# Antibody replacements against a Planctomycetaceae thioesterase

The target is a thioesterase from a Planctomycetaceae bacterium.

Target sequence: MQSPPRVTTSHQRQFTVAAEDLVSLSPGQLDPVFSTPRLIWHVEETALELLGRYVDDDEVSVGVTVDVAHVAAALQGQEVVCEAQVVHVDGPTVVFHVEARENDRLLLSGVHRRRVVRTARLQNQLERLKNR

Starting antibody Fv, numbered sequentially along each chain: VH: EVQLQQSGVELVRAGSSVKMSCKASGYTFTLFYINWVKQRPGQGLEWIGYNNAKTGETTYNEKFKGKTTLTVDKSSNTAYMQLRSLTSEDSAVYFCARASVRGRFLVIQYWGQGTTLTVSS VL: DIQMTQIPSSLSASLGDRVSISCRASQDISFAANWYQQKPDGTIKLLIYFADKLRSGVPSRFSGSGSGTDYSLTISNLEQEDIATYFCQQNFINPLTFGGGTKLEIK

Co-folded model of the target and the binder:
Amino acid sequence: MQSPPRVTTSHQRQFTVAAEDLVSLSPGQLDPVFSTPRLIWHVEETALELLGRYVDDDEVSVGVTVDVAHVAAALQGQEVVCEAQVVHVDGPTVVFHVEARENDRLLLSGVHRRRVVRTARLQNQLERLKNR
Amino acid sequence: EVQLQQSGVELVRAGSSVKMSCKASGYTFTLFYINWVKQRPGQGLEWIGYNNAKTGETTYNEKFKGKTTLTVDKSSNTAYMQLRSLTSEDSAVYFCARASVRGRFLVIQYWGQGTTLTVSS
Amino acid sequence: DIQMTQIPSSLSASLGDRVSISCRASQDISFAANWYQQKPDGTIKLLIYFADKLRSGVPSRFSGSGSGTDYSLTISNLEQEDIATYFCQQNFINPLTFGGGTKLEIK
């Protein structure tokens, strides 16, 4: 990254909870709810979109850690806003505070770490995996 | 240096087909997407679609699905666009353009010089 | 599809002027707005990506701003070489869509 993001840089992503985001914990007894893995997916997408504004043509960011608490349920059709805010930058590593909210109701918060890498170098590593 | 060299001017009859080329150089062809964009005289730009140069997979603007076929040849670092059933509405300059994925967004970075297509009746 | 409404469609200004071109998306595109320059000879190049990122090699008199639905390109200290047509473009959702263009002339 030639111009990395400043600490406090933030990005939001809004979406509607879709059928593919749901988990059926007790079919017939409970309505399907927004699953933790899918909420984490949307959170990662938010951080990925933020870094897309800062990576060079030949760079990509990969997720390194996700340390979050999923603290409230949500249902299909609800509008959710994910936010990622940069709290630390160390060379190719960027650390985010992340949140997800339905209106003012907190669904998830925590910390997500990403690393920026050269696309060609990563693809070379993947080609080696194919040739094992 | 990244270059996209497009094939020359095309003058074709209505009802026929045309296939134009876009030869890429100066970068690893399979790490990027080749997009195609139409520009009619005095009008704006319309995105046609792209190929994933690694897989050959295509994504089309729905408006051009059925009208166009986008292909790539990895061995020659060349992308192709075929237009079929030509009408006067297809007379335009057609650009190929290299794009990268940045944070799940397709960013068009480098453009070819354009191929002018004139469809005569 | 996301419509990009670009104004003005043409613009006449003097050398050294500061001009702005605006682009409004039909929905929130979350900084996914880009600006292209098409010279009179037809060549096109990227100037600004993700609303405000200056492409390497583009003069610093070009700048971009905006968020949500409203975006702008500003050219300060206009030079003769800036005679071109300028297009905004969104890359938030396929199909990628462009504004109608702004033809800039130097009087």
């Amino acid at each position: 990254m030639q111009s990395p993001p400043r600490v406090t840089t933030s990005h939001q992503r809004q979406f509607t909870v879709a059928a593919e985001d749901l988990v059926s914990l007790s079919p017939g007894q409970l309505d399907p709810v927004f699953s933790t893995p899918r909420l984490i997916w949307h959170v990662e997408e938010t951080a990925l979109e933020l870094l897309g504004r800062y990576v060079d043509d030949d760079e990509v960011s990969v997720g390194v850690t996700v340390d979050v608490a999923h603290v409230a349920a949500a249902l299909q059709g609800q509008e959710v806003v994910c936010e990622a805010q940069v709290v630390h930058v160390d060379g190719p590593t960027v650390v985010f505070h992340v949140e997800a909210r339905e209106n003012d109701r907190l669904l998830l918060s925590g910390v997500h770490r990403r690393r920026v890498v050269r696309t060609a170098r990563l693809q070379n590593q993947l080609e080696r995996l194919k040739n094992r | 240096e990244v270059q996209l060299q497009q094939s020359g001017v095309e003058l074709v009859r209505a009802g026929s087909s045309v296939k134009m080329s876009c030869k890429a150089s100066g970068y690893t062809f399979t790490l990027f997407y080749i997009n195609w964009v139409k520009q009619r005289p005095g009008q704006g730009l319309e995105w046609i679609g792209y190929n994933n140069a690694k897989t050959g997979e295509t994504t089309y603007n729905e408006k051009f699905k059925g009208k166009t076929t986008l292909t790539v040849d990895k061995s020659s670092n060349t992308a192709y666009m075929q237009l079929r059933s030509l009408t006067s509405e297809d007379s335009a300059v057609y650009f190929c353009a290299r794009a990268s994925v940045r944070g799940r967004f397709l960013v068009i970075q480098y453009w070819g010089q354009g191929t002018t297509l004139t469809v005569s009746s | 599809d996301i419509q990009m409404t670009q104004i003005p469609s043409s613009l006449s200004a003097s050398l050294g002027d500061r001009v702005s071109i605006s682009c409004r998306a039909s929905q929130d595109i979350s900084f996914a707005a880009n600006w292209y320059q098409q010279k009179p000879d037809g060549t096109i190049k990227l100037l600004i990506y993700f609303a405000d990122k200056l492409r390497s090699g583009v003069p610093s008199r070009f700048s971009g701003s905006g968020s949500g639905t409203d975006y702008s390109l500003t050219i300060s200290n206009l030079e003769q070489e800036d005679i071109a047509t300028y297009f905004c473009q969104q890359n938030f959702i396929n199909p990628l869509t462009f504004g109608g263009g702004t033809k800039l002339e130097i009087k």

All structures and outcomes here come from computer prediction, and none was confirmed by experiment.

## Round 1: heavy Leu31Glu

Heavy Leu31Glu was expected to hurt badly. In CDR-H1, the leucine had rested against the target's Thr119, Ala120 and Gln123. With glutamate, the model could not place the antibody reliably. The replacement put a charge where a hydrophobic side chain had been, but the contacts did not explain so large a loss.

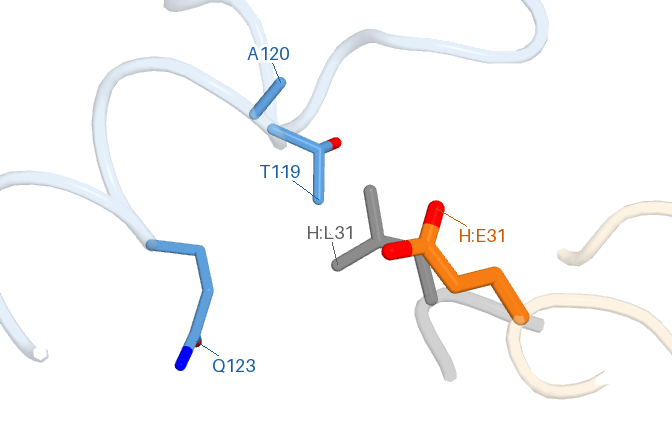
Heavy Leu31Glu beside Thr119, Ala120 and Gln123, with the old side chain gray, the new one orange and target residues blue. The close-ups each come from a single predicted structure, whose polar contacts are dashed; only those that persist from model to model count as bonds in the text.

## Round 2: heavy Gly103Met

Predicted affinity was far lower with heavy Gly103Met. This CDR-H3 glycine had just grazed Leu48, Glu49 and Gly52 on a target helix, and the methionine variant had no dependable pose. Glycine has no side chain, so its light contact may have concealed a tight fit.

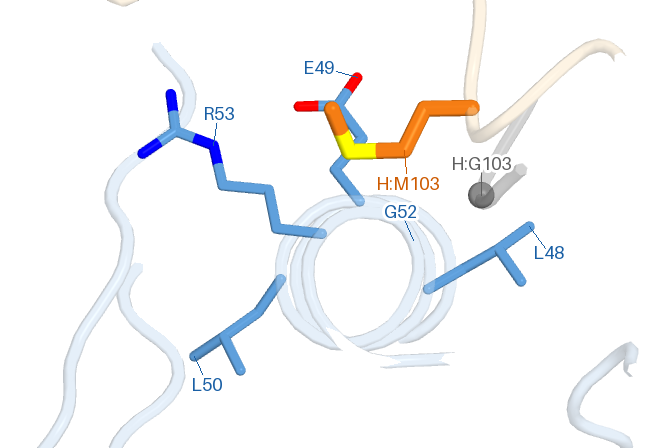
Heavy Gly103Met with target Leu48, Glu49, Leu50, Gly52 and Arg53.

## Round 3: heavy Gly103Thr

Heavy Gly103Thr was expected to be a much weaker binder. Threonine is smaller and more polar than methionine, yet it too left the complex uncertain. Its branch next to the backbone could have crowded the helix or restricted the loop's shape.

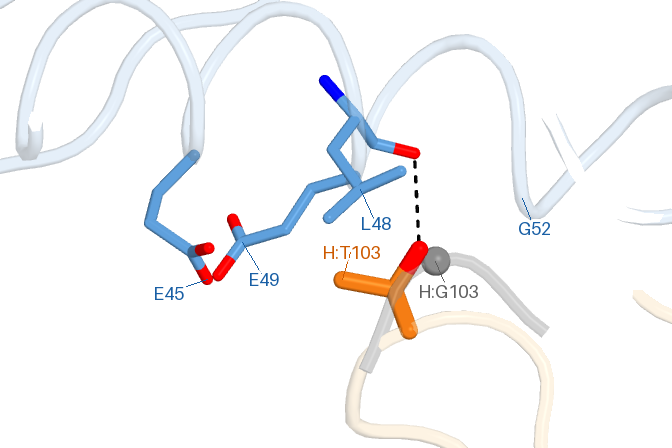
Heavy Gly103Thr with target Glu45, Leu48, Glu49 and Gly52.

## Round 4: heavy Gly103Leu

With heavy Gly103Leu, predicted affinity fell sharply. Leucine might have complemented the target's Leu48, but no convincing complex emerged. Long, polar and branched hydrophobic side chains had now fared alike, suggesting a need for glycine's small size or backbone freedom.

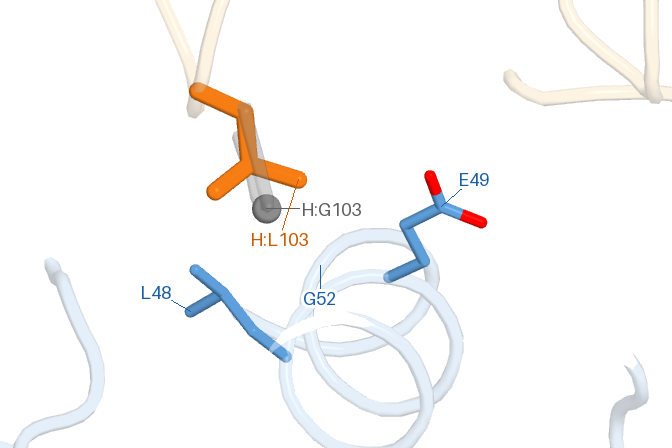
Heavy Gly103Leu with target Leu48, Glu49 and Gly52.

## Round 5: heavy Arg104Asn

Heavy Arg104Asn was expected to help, and it became the parent. The CDR-H3 arginine had leaned on the target's Glu45 without forming a salt bridge. Asparagine hydrogen-bonded to Glu45 and Glu49 and also sat against Glu49. In this setting, the short amide seemed better placed to donate hydrogen bonds to those carboxylates.

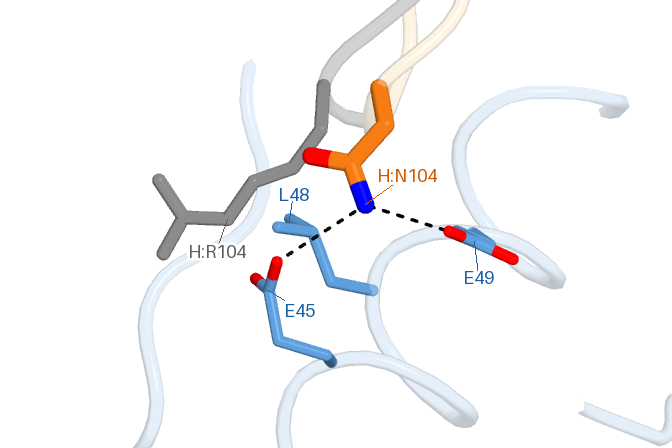
Heavy Arg104Asn with target Glu45, Leu48 and Glu49.

## Round 6: light Ser30Glu

Light Ser30Glu gave a far lower predicted affinity than the parent. The CDR-L1 serine had only brushed the target's His11 and Gln12, yet glutamate left the antibody's position unresolved. Added length or charge might have mattered, though such faint contacts offered little explanation.

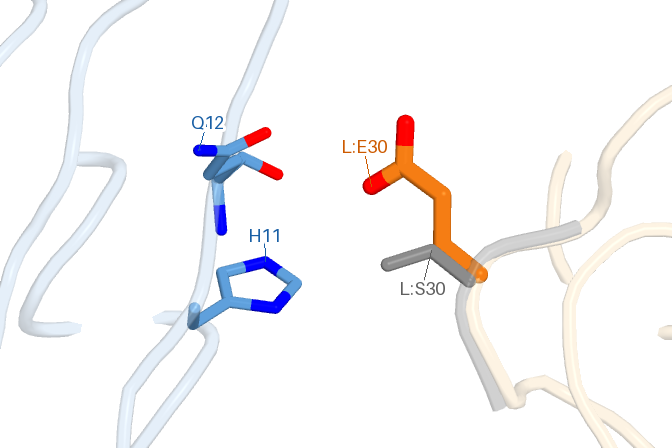
Light Ser30Glu, laid onto the parent's pose, with target His11 and Gln12.

## Round 7: heavy Gln109Lys

Heavy Gln109Lys was expected to hurt severely. The CDR-H3 glutamine had lain against the target's Asp57 and hydrogen-bonded to it, whereas lysine yielded no trustworthy pose. A positive charge looks attractive beside aspartate, but heavy Arg98, heavy Arg102 and light Arg55 already paired with Asp57. Another cation may have been one too many.

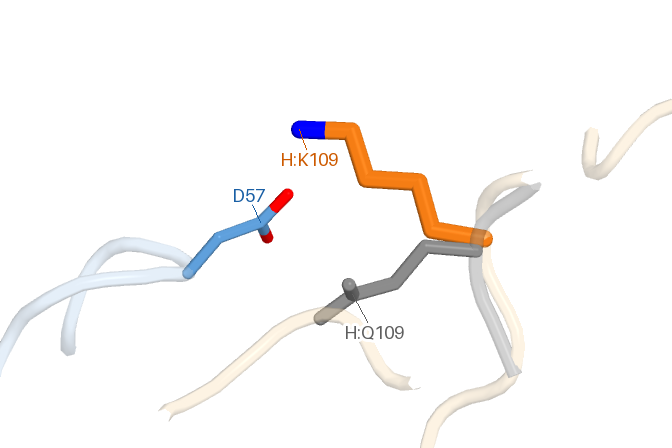
Heavy Gln109Lys, laid onto the parent's pose, with target Asp57.

## Round 8: heavy Arg102Lys

Predicted affinity rose with heavy Arg102Lys, which joined Asn104 in the new parent. The CDR-H3 arginine had lain along the target's Gly52, Val55, Asp56 and Asp57, with a hydrogen bond to the Val55 backbone and a salt bridge to Asp57. Lysine kept both bonds and traded the packing against Asp56 for a hydrogen bond to its backbone.

Nearby, the target's Arg53 gained a backbone hydrogen bond with light Phe50 and a salt bridge with light Asp52. Lysine's compact tip may have let both chains settle more closely.

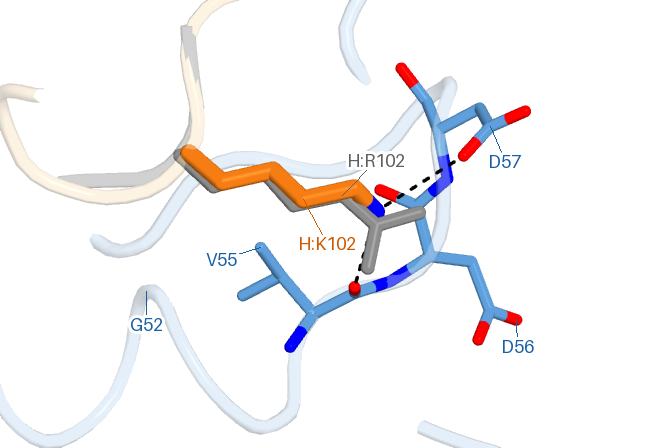
Heavy Arg102Lys with target Gly52, Val55, Asp56 and Asp57.

## Round 9: light Tyr49Phe

Light Tyr49Phe left predicted affinity essentially unchanged, so the parent stayed. This framework tyrosine had no consistent target contact, and phenylalanine only skimmed the target's Arg53. The hydroxyl apparently contributed little.

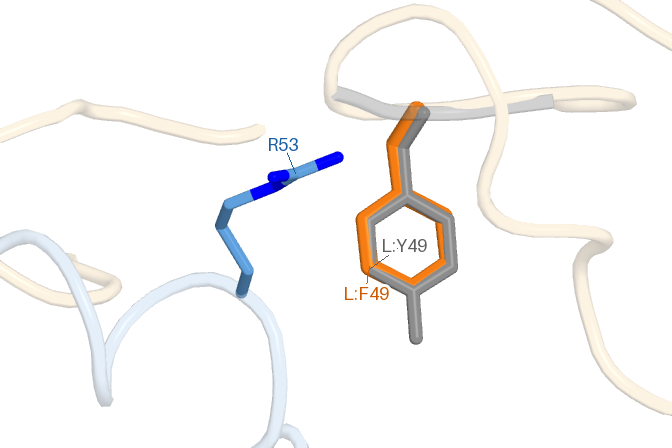
Light Tyr49Phe with target Arg53.

## Round 10: heavy Gly103Arg + light Phe50Leu + light Arg55Trp

Heavy Gly103Arg + light Phe50Leu + light Arg55Trp was expected to be a far weaker binder, and its pose was unreliable. In the parent's CDR-L2, Phe50 had covered the target's Gly52 and Arg53, while Arg55 formed a salt bridge with Asp57. The combination removed that aromatic ring and that charge while enlarging the sensitive heavy position 103. Any of these could have contributed.

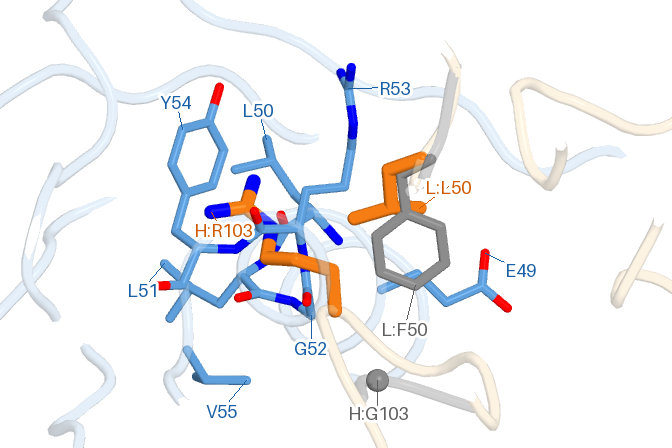
Light Phe50Leu and heavy Gly103Arg, laid onto the parent's pose, with target residues Glu49 through Val55.

## Round 11: heavy Arg98Asn

Heavy Arg98Asn was expected to hurt. Arginine at the base of CDR-H3 had formed a salt bridge with the target's Asp57, but the shorter, neutral asparagine made no lasting contact. Heavy Ser100 and Gln109 lost their hydrogen bonds to Asp57, although Ser100 now nestled against it. Light Phe50 also lost its bond to the target's Arg53. Arg98 therefore seemed to organize its neighbors as well as supply charge.

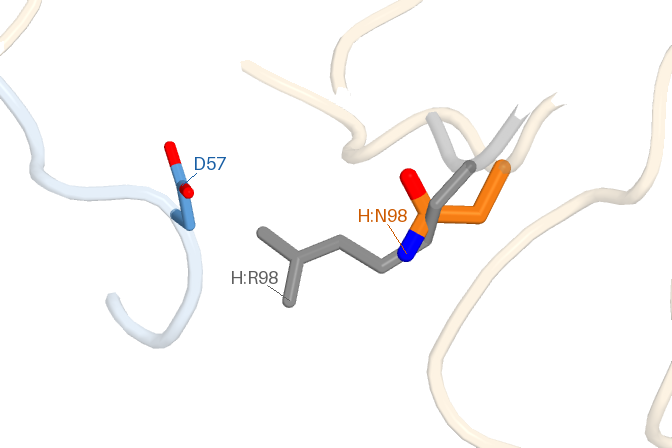
Heavy Arg98Asn with target Asp57.

## Round 12: heavy Asn104Asp + light Tyr49Trp + light Ser56Tyr

For heavy Asn104Asp + light Tyr49Trp + light Ser56Tyr, predicted affinity was much lower, with no settled pose. Aspartate replaced the amide that had bonded to the target's Glu45 and Glu49, making repulsion plausible. The light replacements added bulk in the framework and CDR-L2, where there had been no persistent contact. Their effects could not be separated from the aspartate's.

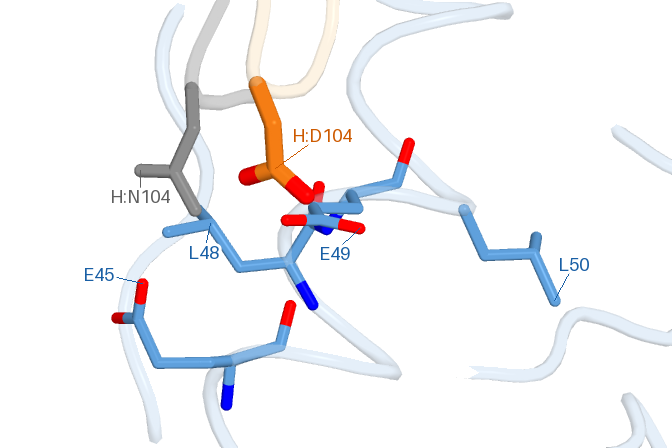
Heavy Asn104Asp, laid onto the parent's pose, with target Glu45, Leu48, Glu49 and Leu50.

## Round 13: heavy Ser100Asn

Heavy Ser100Asn was expected to hurt greatly. Like serine, asparagine at this CDR-H3 position hydrogen-bonded to the backbone of the target's Asp57. However, heavy Arg98 lost its salt bridge to Asp57, heavy Phe32 lost its packing there, and heavy Leu31 came away from the target's Ala120. The larger side chain appeared to keep its own bond by displacing its neighbors.

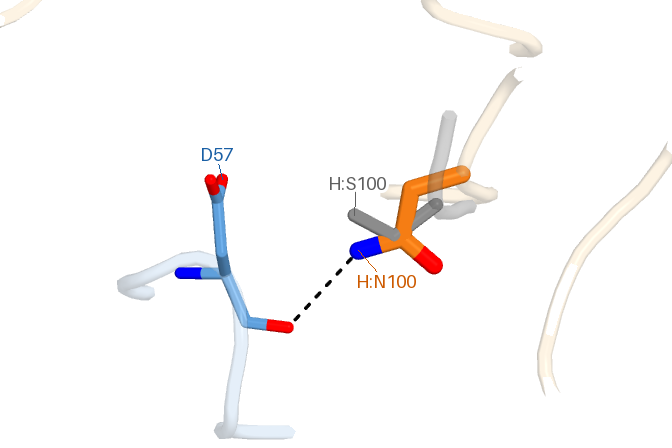
Heavy Ser100Asn with target Asp57.

## Round 14: heavy Gly103Ile + light Ser30Arg + light Ser56His

Heavy Gly103Ile + light Ser30Arg + light Ser56His was expected to be a much weaker binder. The glycine had skirted the target helix, Ser30 had grazed the target's His11, and Ser56 had made no regular contact. With all of them enlarged, the model found no credible arrangement. Earlier rounds cast suspicion on heavy 103 and light 30, but this one isolated neither.

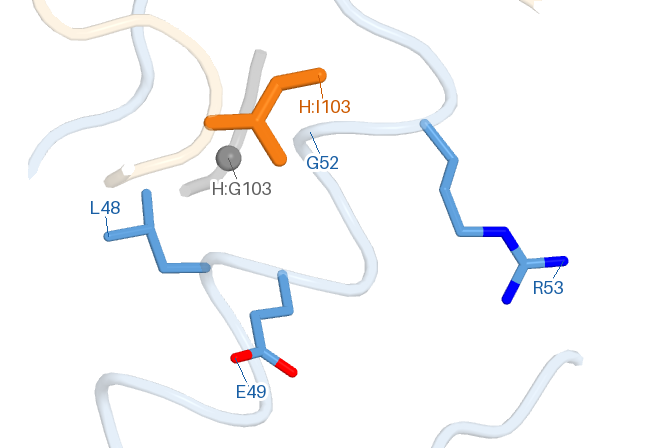
Heavy Gly103Ile with target Leu48, Glu49, Gly52 and Arg53.

## Round 15: heavy Val101Leu

Predicted affinity held about level with heavy Val101Leu, and the parent was retained. The CDR-H3 valine had no sustained target contact, and leucine barely reached the target's Glu59. Heavy Lys54 gained a salt bridge to the target's Glu127 without a clear overall benefit. Position 101 seemed to have room for a little extra bulk.

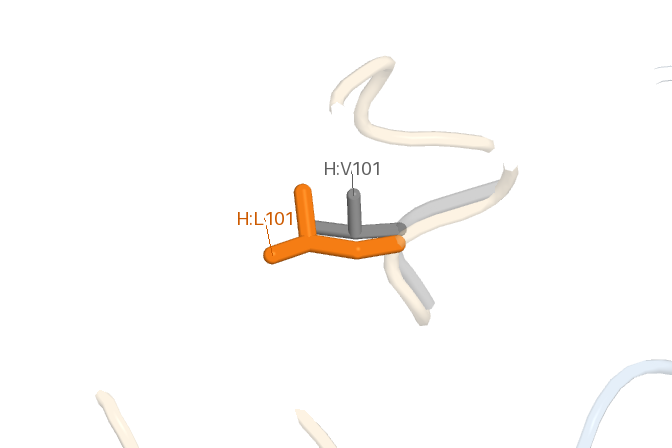
Heavy Val101Leu, with no target residue close enough to be drawn.

## Round 16: heavy Leu31Glu + heavy Asn104Arg + light Tyr49Glu

Heavy Leu31Glu + heavy Asn104Arg + light Tyr49Glu was expected to be a stronger binder and became the parent. Glu31 kept leucine's packing against the target's Ala120. Arg104 rested on the target's Glu49 but lacked asparagine's hydrogen bonds. Light Glu49, replacing a tyrosine with no stable contact, sat near the like-charged target Asp57.

In CDR-H2, heavy Lys54 gained packing against the target's Gln123 and a salt bridge to Glu127, and was no longer close to Lys130. On the other hand, heavy Lys102 lost its bond to the Asp56 backbone, and light Lys53 approached the target's positive Arg53.

The Lys54 contacts may have helped, but this mixed picture did not fully explain the gain, and no single replacement could be credited. Glu31 had been expected to hurt on its own, and Arg104 reversed an earlier improvement, so their effects apparently depended on the surrounding sequence.

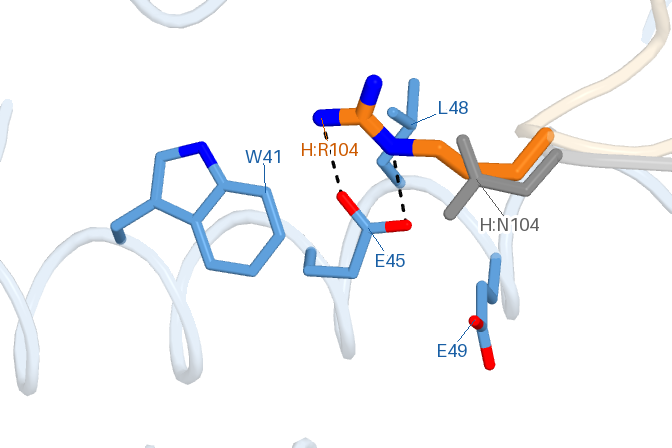
Heavy Asn104Arg with target Trp41, Glu45, Leu48 and Glu49.

## Round 17: heavy Phe32Tyr

Heavy Phe32Tyr was expected to make little difference and was not carried forward. Both rings lay against the target's Asp57 from CDR-H1, and the added hydroxyl made no new bond to the target. Heavy Lys54 lost its packing against the target's Gln123, apparently at little cost.

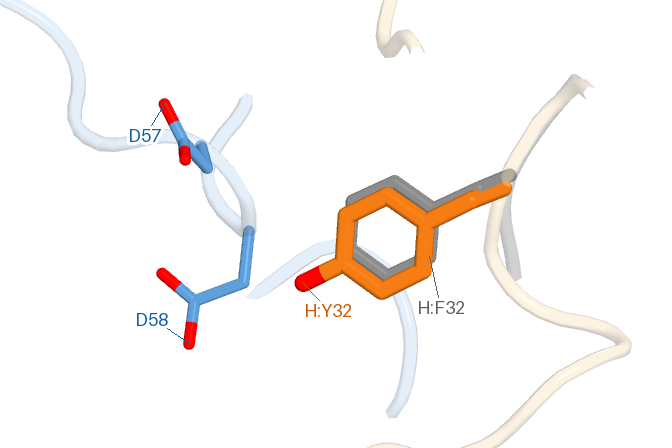
Heavy Phe32Tyr with target Asp57 and Asp58.

## The final design

The best design came from round 16 and differed from the start by heavy Leu31Glu + heavy Arg102Lys + light Tyr49Glu. Its interface was modelled with confidence, and its predicted affinity was far higher than the starting antibody's.

Final sequence: VH: EVQLQQSGVELVRAGSSVKMSCKASGYTFTEFYINWVKQRPGQGLEWIGYNNAKTGETTYNEKFKGKTTLTVDKSSNTAYMQLRSLTSEDSAVYFCARASVKGRFLVIQYWGQGTTLTVSS VL: DIQMTQIPSSLSASLGDRVSISCRASQDISFAANWYQQKPDGTIKLLIEFADKLRSGVPSRFSGSGSGTDYSLTISNLEQEDIATYFCQQNFINPLTFGGGTKLEIK

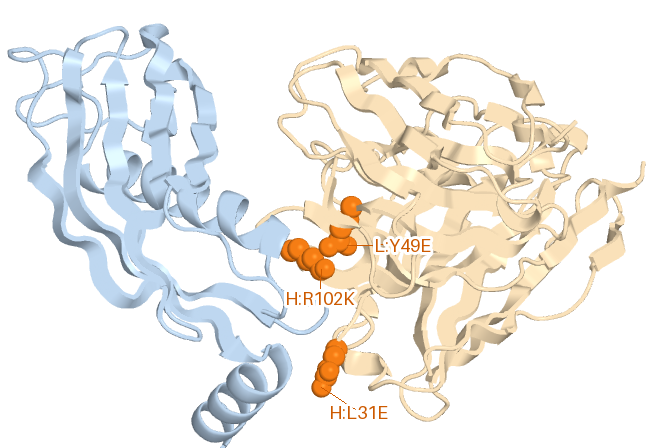
The whole final complex, with the target pale blue, the binder pale orange and side chains that differ from the start shown as orange spheres.

## What this target wants from a binder

The predictions favored a precise arrangement around the target's Asp57. Heavy Arg98, heavy Lys102 and light Arg55 supplied positive charge, with lysine preferred over arginine at 102. Small Ser100 and neutral Gln109 on the heavy chain added hydrogen bonds, and either phenylalanine or tyrosine served at heavy 32. Removing the charge at 98, adding one at 109 or enlarging 100 was disfavored.

Along the helix from Glu45 to Tyr54, the predictions favored glycine at heavy 103, where every variant with a side chain fared poorly. Heavy 104 accommodated a hydrogen-bond donor, asparagine or arginine depending on context, while aspartate appeared only in an unfavorable combination. Heavy Phe105 covered the target's Glu49, and light Phe31, Phe50, Asp52 and Lys53 surrounded its Arg53, though none of these was tested alone.

At the edges, heavy 31 met the target's Ala120 and heavy Lys54 paired with Glu127. Glutamate at heavy 31 was favored only within the round 16 combination, and light 30 was best left as serine. Overall, the predictions favored preserving the network around Asp57 and avoiding extra bulk at heavy 100 and 103.